# Recognition of HesB by an antibody Fv

The starting design was an antibody Fv, made of heavy-chain (HC) and light-chain (LC) variable domains, modelled against the Fe-S cluster assembly protein HesB from Streptosporangiaceae. All structures and binding changes described here were computational predictions, not observations.

Target sequence: MLTLTDNAVEAIRDLMVGEDVPADAGLRISPKPDEAGTLEVALASTPQAGDQVVEKEDVRVFVAEEAVPILDDKSLDAQPGTPGHPTFRLDRVT

Starting design: VH: EVTLKESGPALVKPTQTLTLTCTFSGFSLDDPGFSAGWIRQPPGKALEWLANIYSVGLISYNPSLKNRLTISKDTSKNQVVLTMTNMDPVDTATYYCARIRRKAFDVWGQGTMVTVSS VL: DIQMTQSPSSLSASVGDRVTITCLASEDINNELAWYQQKPGKAPKLLIYAADNLESGVPSRFSGSGSGTDYTLTISSLQPEDFATYYCQQSYKSSTTFGGGTKVEIK

The two are predicted to dock like this:
């Protein structure tokens, strides 16, 4: 199951505040439709059918069913980018 | 100055699909922080929220109606579009679009009355 | 789904009276509450956002207060043009909800 670093939790929390979105929204990770092997992230209000829900503290990540096997041994991390636009990356847990 | 105007049919038959368009003036849908929603009001009744679309692409629907609703943005036409399937006489209402700022509907259109009748 | 219970459903008051309208949320909404005024045949108008922030151009006789689940709209000195229906609305969760409305009648 995908894990979240403390940096990722803080970055997701800041996105929710900075974009003025509802408190129950989460970050969704899914395959990019026109780029095989590439993932994309976006805010979502609810998980889609088949999504894996990963929660830590007050934030949620929704993992598209197709992405679950790819992310099972990964950790989502973040670092500061442009203010209000953090950069996310995936690290292997092992 | 930002203004919003709803457009769509005034009369719809039961089972038909309603398509409503909200056209924005004095503001671009491409601008950061621009978000919009749809609200309806049956005659003499309370306001009922339908759907929101946020500047970041987040979409939310009224859960009791979500299987009937679709909201989208067309930034090239400066429009937000709501589609509602399987219309019924109980859906007769005035339909409003509104801009979302600071988690509130700060600018409203004048509304468009939609009657669902045989 | 967060339910918003608004009271009273209607009231009558005289010009110059202090009027209070309450809105009760079924769970904590962290001050993410707005108040709207709607006159007959017109679209709603935003009065208050984030529980206690007055929207630009709204008369200072309107104020909002409260926290957690309990919120209040106050009109400090009712004017003839304040005849309207008032709605609260929570924006804390994605499934946003309105209160049932309070009709204010001027005697």

Residues were numbered sequentially along each chain, not by an antibody scheme. In CDR-H2, HC Tyr54, Val56 and Leu58 covered a patch including target Val21, Pro22 and Leu43, and the HC Ile59 backbone hydrogen-bonded to target Ser45. CDR-H3 met target Asp20 and Val21. CDR-L3 lay further along that loop, where LC Ser94 touched target Pro22 and Ser45 and hydrogen-bonded to target Asp24.

## 1. HC Val56 and Ile59

The first variant changed HC valine 56 to leucine and isoleucine 59 to lysine. The valine had rested against target Glu19 and Leu43, and the isoleucine backbone had bonded to target Ser45. For binding, the pair was predicted to be detrimental. No reliable pose emerged to explain why, and the starting sequence remained the working design.

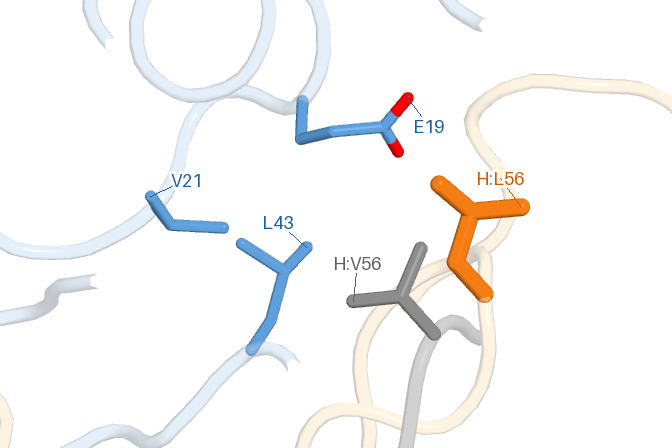
HC valine 56 to leucine beside target Glu19, Val21 and Leu43, with the old side chain gray, the new one orange and target residues blue. Here and below, any dashes link polar atoms that lie close in one sampled model; the text follows the consensus of the predictions, so the two can differ.

## 2. HC Arg102 and LC Tyr92

The mutations were HC arginine 102 to glutamine and LC tyrosine 92 to aspartate. The arginine backbone had bonded to target Asp20, while the tyrosine had lain against target Ala23, sharing a backbone hydrogen bond. This variant underperformed the working design in predicted binding. Its placement was uncertain, but an added carboxylate may have suited this acidic loop poorly.

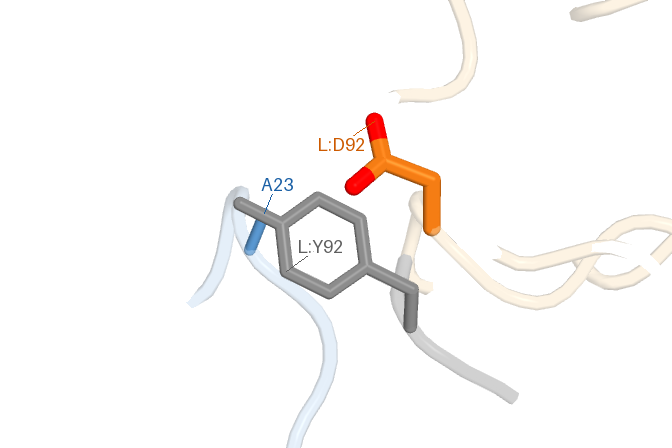
LC tyrosine 92 to aspartate beside target Ala23.

## 3. HC Val56 and Lys103

HC valine 56 to isoleucine was paired with HC lysine 103 to tyrosine. The valine had touched target Glu19 and Leu43; the lysine had met target Asp20 and bonded to the Val21 backbone. Introducing both brought a decline in computed binding. The new contacts were unresolved, though losing a positive charge beside an aspartate was a plausible cost.

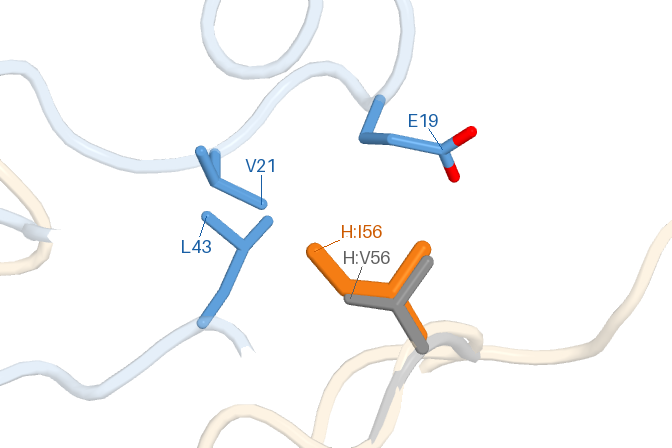
HC valine 56 to isoleucine, overlaid on the earlier pose, with target Glu19, Val21 and Leu43.

## 4. HC Tyr54 and Leu58

This variant changed HC tyrosine 54 to glutamate and leucine 58 to isoleucine. The tyrosine had covered target Pro22, and the leucine target Val21, Leu43, Ala44 and Ser45. The predicted effect was strongly unfavorable. Without a dependable pose, charge repulsion and a poorly fitting branched side chain remained only possible causes.

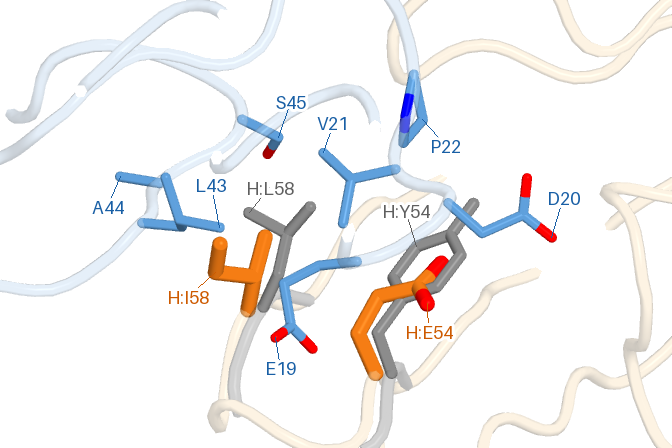
HC tyrosine 54 to glutamate and leucine 58 to isoleucine, overlaid on the earlier pose, with target Val21, Pro22 and Leu43.

## 5. HC Asp31, Tyr54 and Val56

The HC mutations were aspartate 31 to threonine, tyrosine 54 to methionine and valine 56 to leucine. The aspartate had made no lasting contact, the tyrosine had touched target Pro22, and the valine target Glu19 and Leu43. For modelled binding, the combination was beneficial, and it became the working design.

HC Met54 touched target Asp20 and Pro22, and HC Leu56 met target Leu43. Target Asp20 gained hydrogen bonds from HC Ser35 and the HC Ser55 backbone, while losing one from the HC Arg102 backbone. A flexible methionine and less negative charge may have helped accommodate the acidic loop, but no mutation could be credited alone.

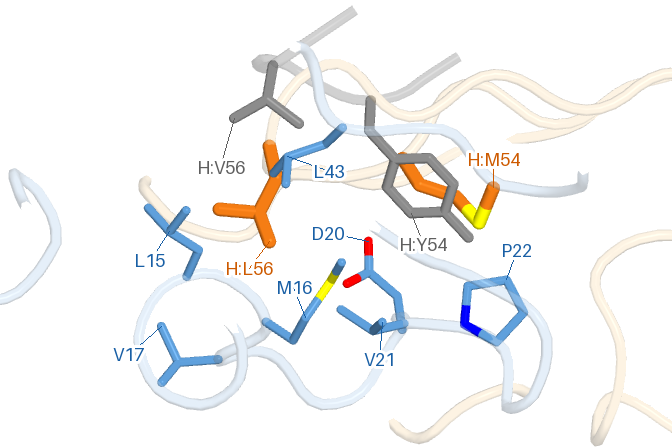
HC valine 56 to leucine and tyrosine 54 to methionine near target Asp20, Pro22 and Leu43.

## 6. HC Leu56, Ile59 and Ser60

Next came HC leucine 56 to glutamine, isoleucine 59 to lysine and serine 60 to isoleucine. The leucine had contacted target Leu43, and the isoleucine backbone had bonded to target Ser45, which the serine only grazed. This variant fell far short of the working design in predicted binding. It had no clear pose, though polar glutamine may have weakened a hydrophobic contact.

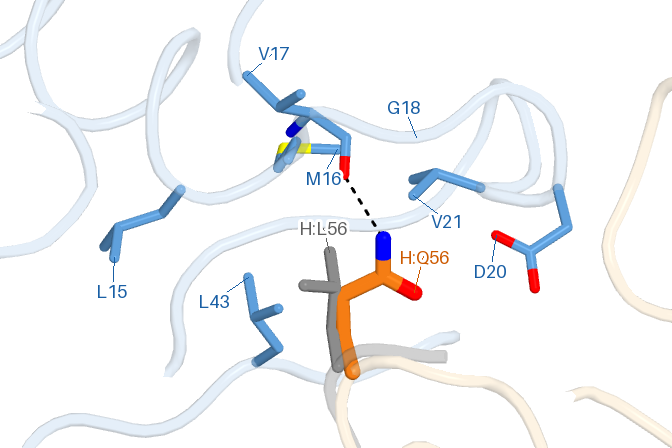
HC leucine 56 to glutamine near target Leu15, Val21 and Leu43.

## 7. HC Pro32 and Met54

HC proline 32 to tyrosine accompanied HC methionine 54 to tyrosine. The proline had lacked a steady partner, whereas the methionine had touched target Asp20 and Pro22. Making both mutations produced a steep decline in computed binding. The geometry was unresolved; a rigid ring replacing methionine may have disturbed the arrangement around target Asp20.

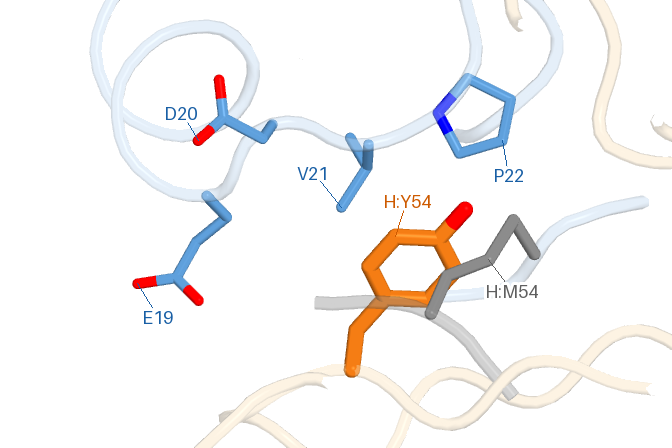
HC methionine 54 to tyrosine beside target Glu19 through Pro22.

## 8. HC Pro32 and LC Thr96

This variant combined HC proline 32 to tyrosine with LC threonine 96 to tryptophan. Neither old residue had consistently touched the target. The modelled effect on binding was strongly unfavorable. No trustworthy pose resulted, and the contacts did not explain the loss.

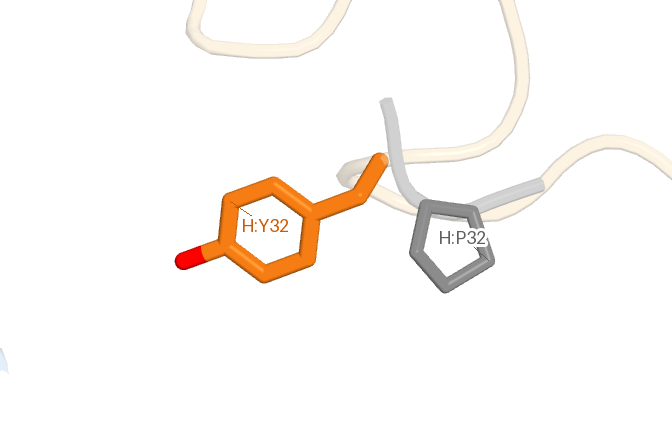
HC proline 32 to tyrosine, overlaid on the earlier pose, with no target residue near enough to draw.

## 9. HC Met54, Ile59 and Ser60

The HC mutations were methionine 54 to tyrosine, isoleucine 59 to lysine and serine 60 to lysine. The methionine had covered target Asp20 and Pro22; the other two had met target Ser45 through a backbone bond and a glancing touch, respectively. For binding, the set was predicted to be highly detrimental. Its contacts were uncertain, but added positive charge was apparently not enough to suit this acidic site.

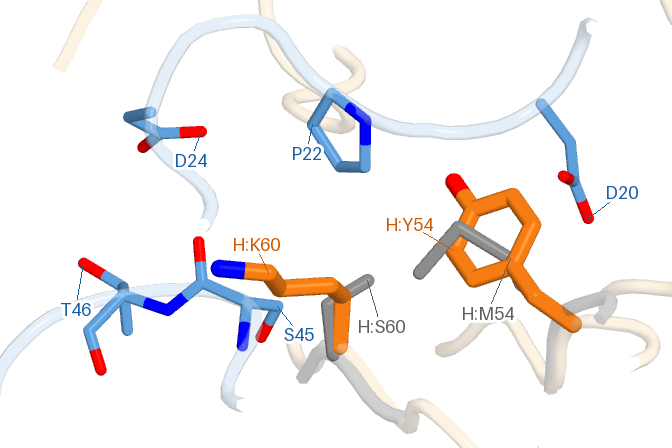
HC methionine 54 to tyrosine and serine 60 to lysine, overlaid on the earlier pose, with target Asp20, Pro22 and Ser45.

## 10. HC Ser55, Ile59 and Ser60

This variant changed HC serine 55 to glutamine, isoleucine 59 to leucine and serine 60 to threonine. HC Ser55 had bonded to target Asp20 through backbone and side chain, and the isoleucine backbone to target Ser45, which HC Ser60 brushed. The variant trailed the working design in computed binding. No pose was well defined, though glutamine may have been too long to reproduce serine's bonding.

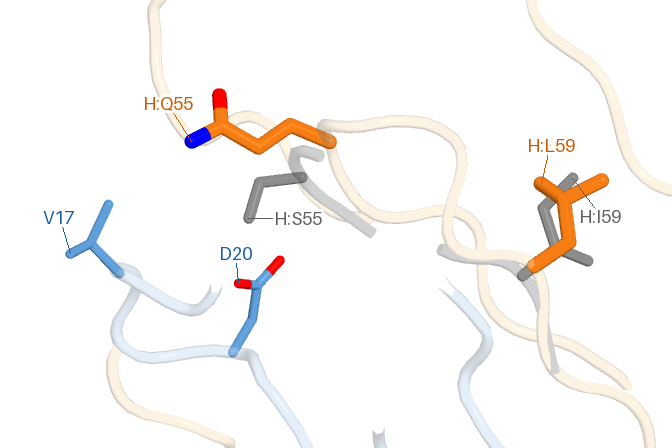
HC serine 55 to glutamine and isoleucine 59 to leucine, overlaid on the earlier pose, with target Val17 and Asp20.

## 11. HC Pro32 and Ser35

HC proline 32 to tyrosine was paired with HC serine 35 to glycine. The proline had made no lasting contact, while the serine had touched and hydrogen-bonded to target Asp20. Introducing both gave a large improvement in predicted binding, and this variant became the working design.

The pose shifted. HC Tyr32 bonded to the target Asp14 backbone and lay against target Gly18, Glu19, Pro83 and Gly84. HC Gly35 had no steady contact, and HC Met54 left target Asp20 and Pro22 for Glu19. The HC Ser55 backbone likewise switched from target Asp20 to Glu19, which also gained a bond from the HC Gly33 backbone.

The same tyrosine had appeared in variants 7 and 8, which fared badly. Removing the serine may have freed the binder to move the ring into reach, although the other mutations in those variants could instead have masked its benefit.

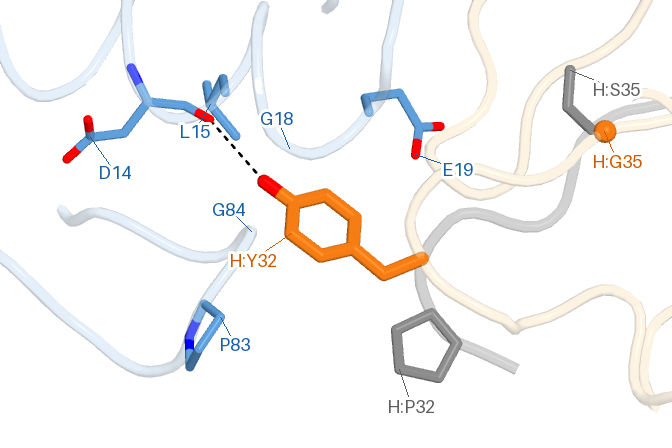
HC proline 32 to tyrosine and serine 35 to glycine, with the old binder overlaid on the new pose, near target Asp14, Glu19 and Pro83.

## 12. HC Tyr32 and Leu56

The mutations were HC tyrosine 32 to glycine and leucine 56 to valine. The tyrosine had bridged the target's helix and Pro83 loop; the leucine had touched target Glu19, Leu43 and Gly84, with a backbone bond to Glu19. The predicted effect was strongly unfavorable.

HC Val56 still touched target Glu19 and Leu43, but HC Gly32 only skimmed that glutamate, which lost its contact with HC Met54 and its bonds to the HC Gly33 and Ser55 backbones. The larger side chains had probably helped position their neighbors.

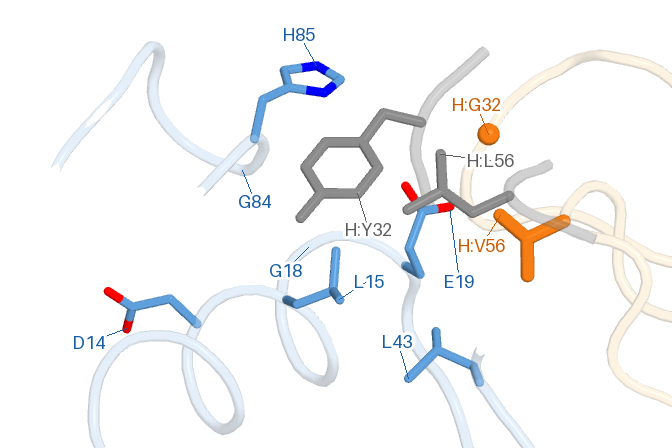
HC tyrosine 32 to glycine and leucine 56 to valine near target Glu19, Leu43 and Gly84.

## 13. HC Tyr32, Met54 and Ile59

This variant changed HC tyrosine 32 to serine, methionine 54 to tyrosine and isoleucine 59 to lysine. The old residues had respectively spanned the target's helix and Pro83 loop, touched Glu19 and bonded to Ser45. For computed binding, the combination was highly detrimental.

HC Ser32 bonded to target Glu19 and the Gly18 backbone, HC Tyr54 lay on target Val21 and Pro22, and HC Lys59 kept the backbone bond. However, the HC Gly33, Ser55 and Leu56 backbones all released target Glu19, a loss the serine's new bonds apparently could not offset.

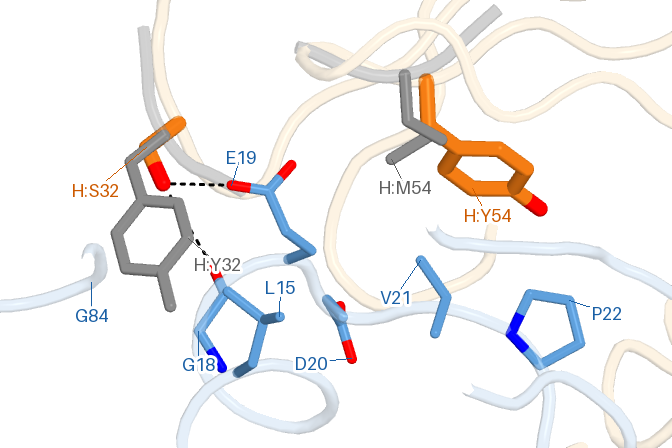
HC tyrosine 32 to serine and methionine 54 to tyrosine near target Gly18, Glu19 and Pro22.

## 14. HC Tyr32 and Met54

HC tyrosine 32 to proline and methionine 54 to tyrosine restored two starting residues. Both outgoing side chains had touched target Glu19, the tyrosine also reaching Asp14, Gly18 and the Pro83 loop. This variant greatly underperformed the working design in modelled binding.

The binder moved, leaving HC Pro32 without a steady partner and HC Tyr54 on target Val21 and Pro22. The HC Gly33 and Ser55 backbones lost target Glu19, and HC Leu56 lost target Gly84, suggesting a looser hold on the helix and neighboring loop.

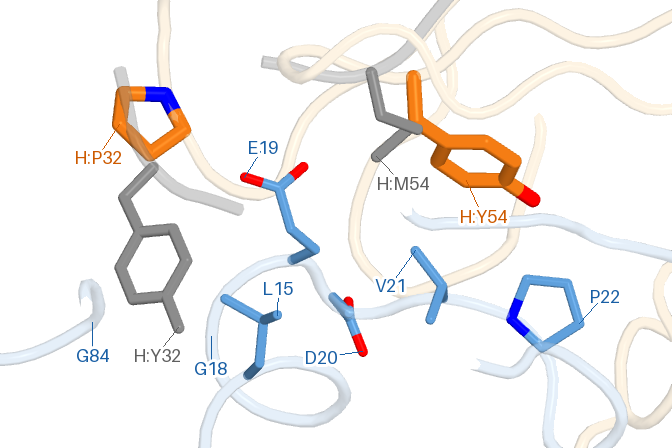
HC tyrosine 32 to proline and methionine 54 to tyrosine near target Glu19, Pro22 and Gly84.

## 15. HC Tyr32 and Leu58

Next came HC tyrosine 32 to phenylalanine and leucine 58 to tryptophan. The tyrosine had bonded to the target Asp14 backbone, and the leucine had fitted against target Val21 and Leu43 through Ser45. Together the mutations brought a sharp decline in predicted binding. With no reliable pose, the missing hydroxyl, the bulky indole or both could have been responsible.

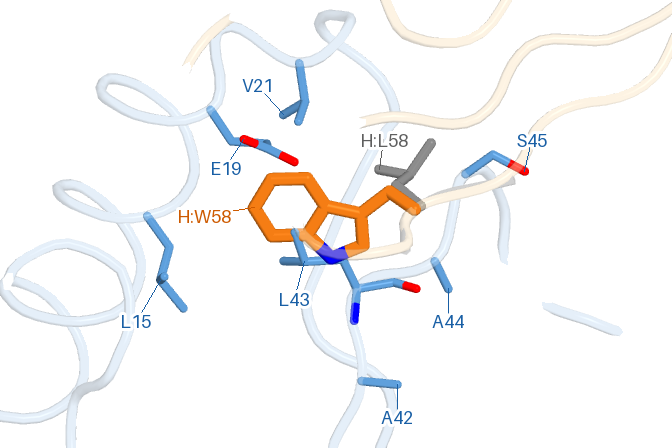
HC leucine 58 to tryptophan, overlaid on the earlier pose, with target Val21, Leu43 and Ser45.

## 16. HC Tyr32, HC Met54 and LC Glu32

LC glutamate 32 to asparagine joined HC tyrosine 32 to proline and methionine 54 to tyrosine. The glutamate had made no stable contact, whereas both HC residues had engaged the target helix. The computed effect on binding was strongly unfavorable.

Neither HC Pro32 nor LC Asn32 held the target, and HC Tyr54 touched target Pro22. HC Gly33 lost target Glu19, and HC Leu56 lost target Gly84. Removing a negative charge outside the contacts seemingly could not rescue the mutations of variant 14.

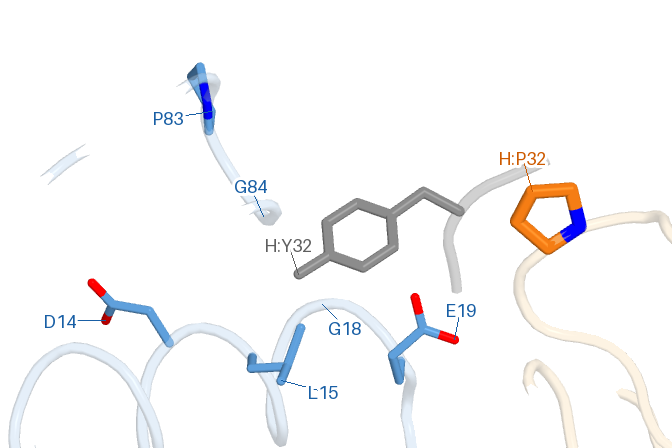
HC tyrosine 32 to proline near target Asp14, Glu19 and Pro83.

## 17. HC Ser55, LC Tyr92 and LC Lys93

The mutations were HC serine 55 to histidine, LC tyrosine 92 to isoleucine and LC lysine 93 to tyrosine. The serine had bonded to target Glu19, the tyrosine had held target Ala23, and the lysine had touched target Asp24. For binding, the set was predicted to be highly detrimental. The placement was unclear, but crowding at target Glu19 and lost charge beside Asp24 were plausible costs.

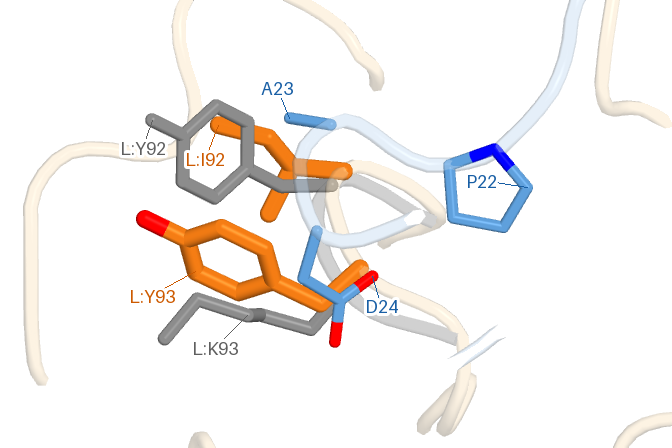
LC tyrosine 92 to isoleucine and lysine 93 to tyrosine beside target Pro22, Ala23 and Asp24.

## 18. HC Ile59 and LC Lys93

HC isoleucine 59 to valine accompanied LC lysine 93 to phenylalanine. The isoleucine backbone had bonded to target Ser45, and the lysine had rested against target Asp24. This variant fell far behind the working design in predicted binding. No dependable pose emerged. Losing the lysine's charge may again have mattered, although the valine's part was not isolated.

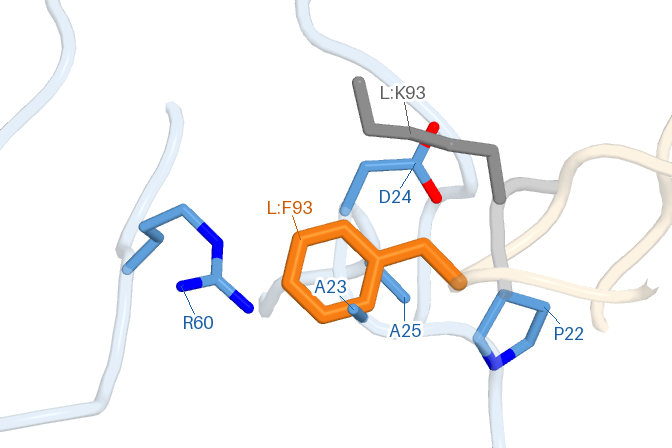
LC lysine 93 to phenylalanine, overlaid on the earlier pose, with target Ala23, Asp24 and Arg60.

## The resulting design and the target's preferences

Variant 11 was the best overall, with predicted binding far better than at the start and an interface modelled with moderate confidence. It carried HC aspartate 31 to threonine, proline 32 to tyrosine, serine 35 to glycine, tyrosine 54 to methionine and valine 56 to leucine.

Final design: VH: EVTLKESGPALVKPTQTLTLTCTFSGFSLDTYGFGAGWIRQPPGKALEWLANIMSLGLISYNPSLKNRLTISKDTSKNQVVLTMTNMDPVDTATYYCARIRRKAFDVWGQGTMVTVSS VL: DIQMTQSPSSLSASVGDRVTITCLASEDINNELAWYQQKPGKAPKLLIYAADNLESGVPSRFSGSGSGTDYTLTISSLQPEDFATYYCQQSYKSSTTFGGGTKVEIK

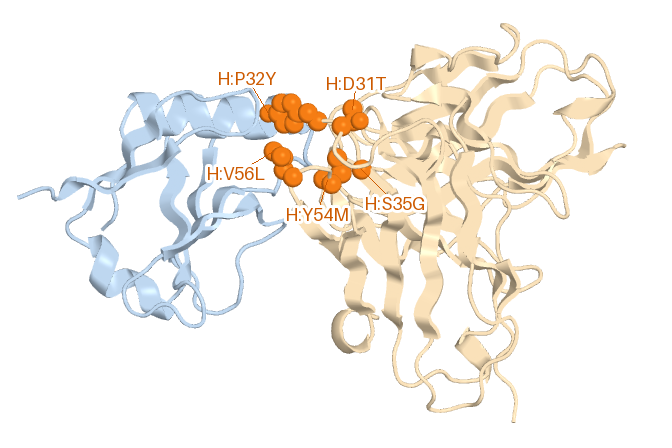
The whole final complex, with the target pale blue, the binder pale orange and side chains differing from the start as orange spheres.

The predictions favored tyrosine at HC 32, bridging the target's helix and Pro83 loop, together with glycine at HC 35. They favored surrounding target Glu19 with flexible HC Met54, the small hydroxyl side chain of HC Ser55, and backbone bonds from HC Gly33, Ser55 and Leu56. Leucines at HC 56 and 58 suited the patch around target Leu43. Lysines at HC 103 and LC 93 complemented target Asp20 and Asp24, the former through a salt bridge. LC Ser94 and the backbones of HC Ile59 and LC Tyr92 supplied further hydrogen bonds.

The predictions disfavored variants that replaced HC Tyr32 or either lysine, restored tyrosine at HC 54, enlarged HC Ser55, or altered HC 58 through 60. Because mutations always came in groups, these preferences applied most securely to the combinations tried.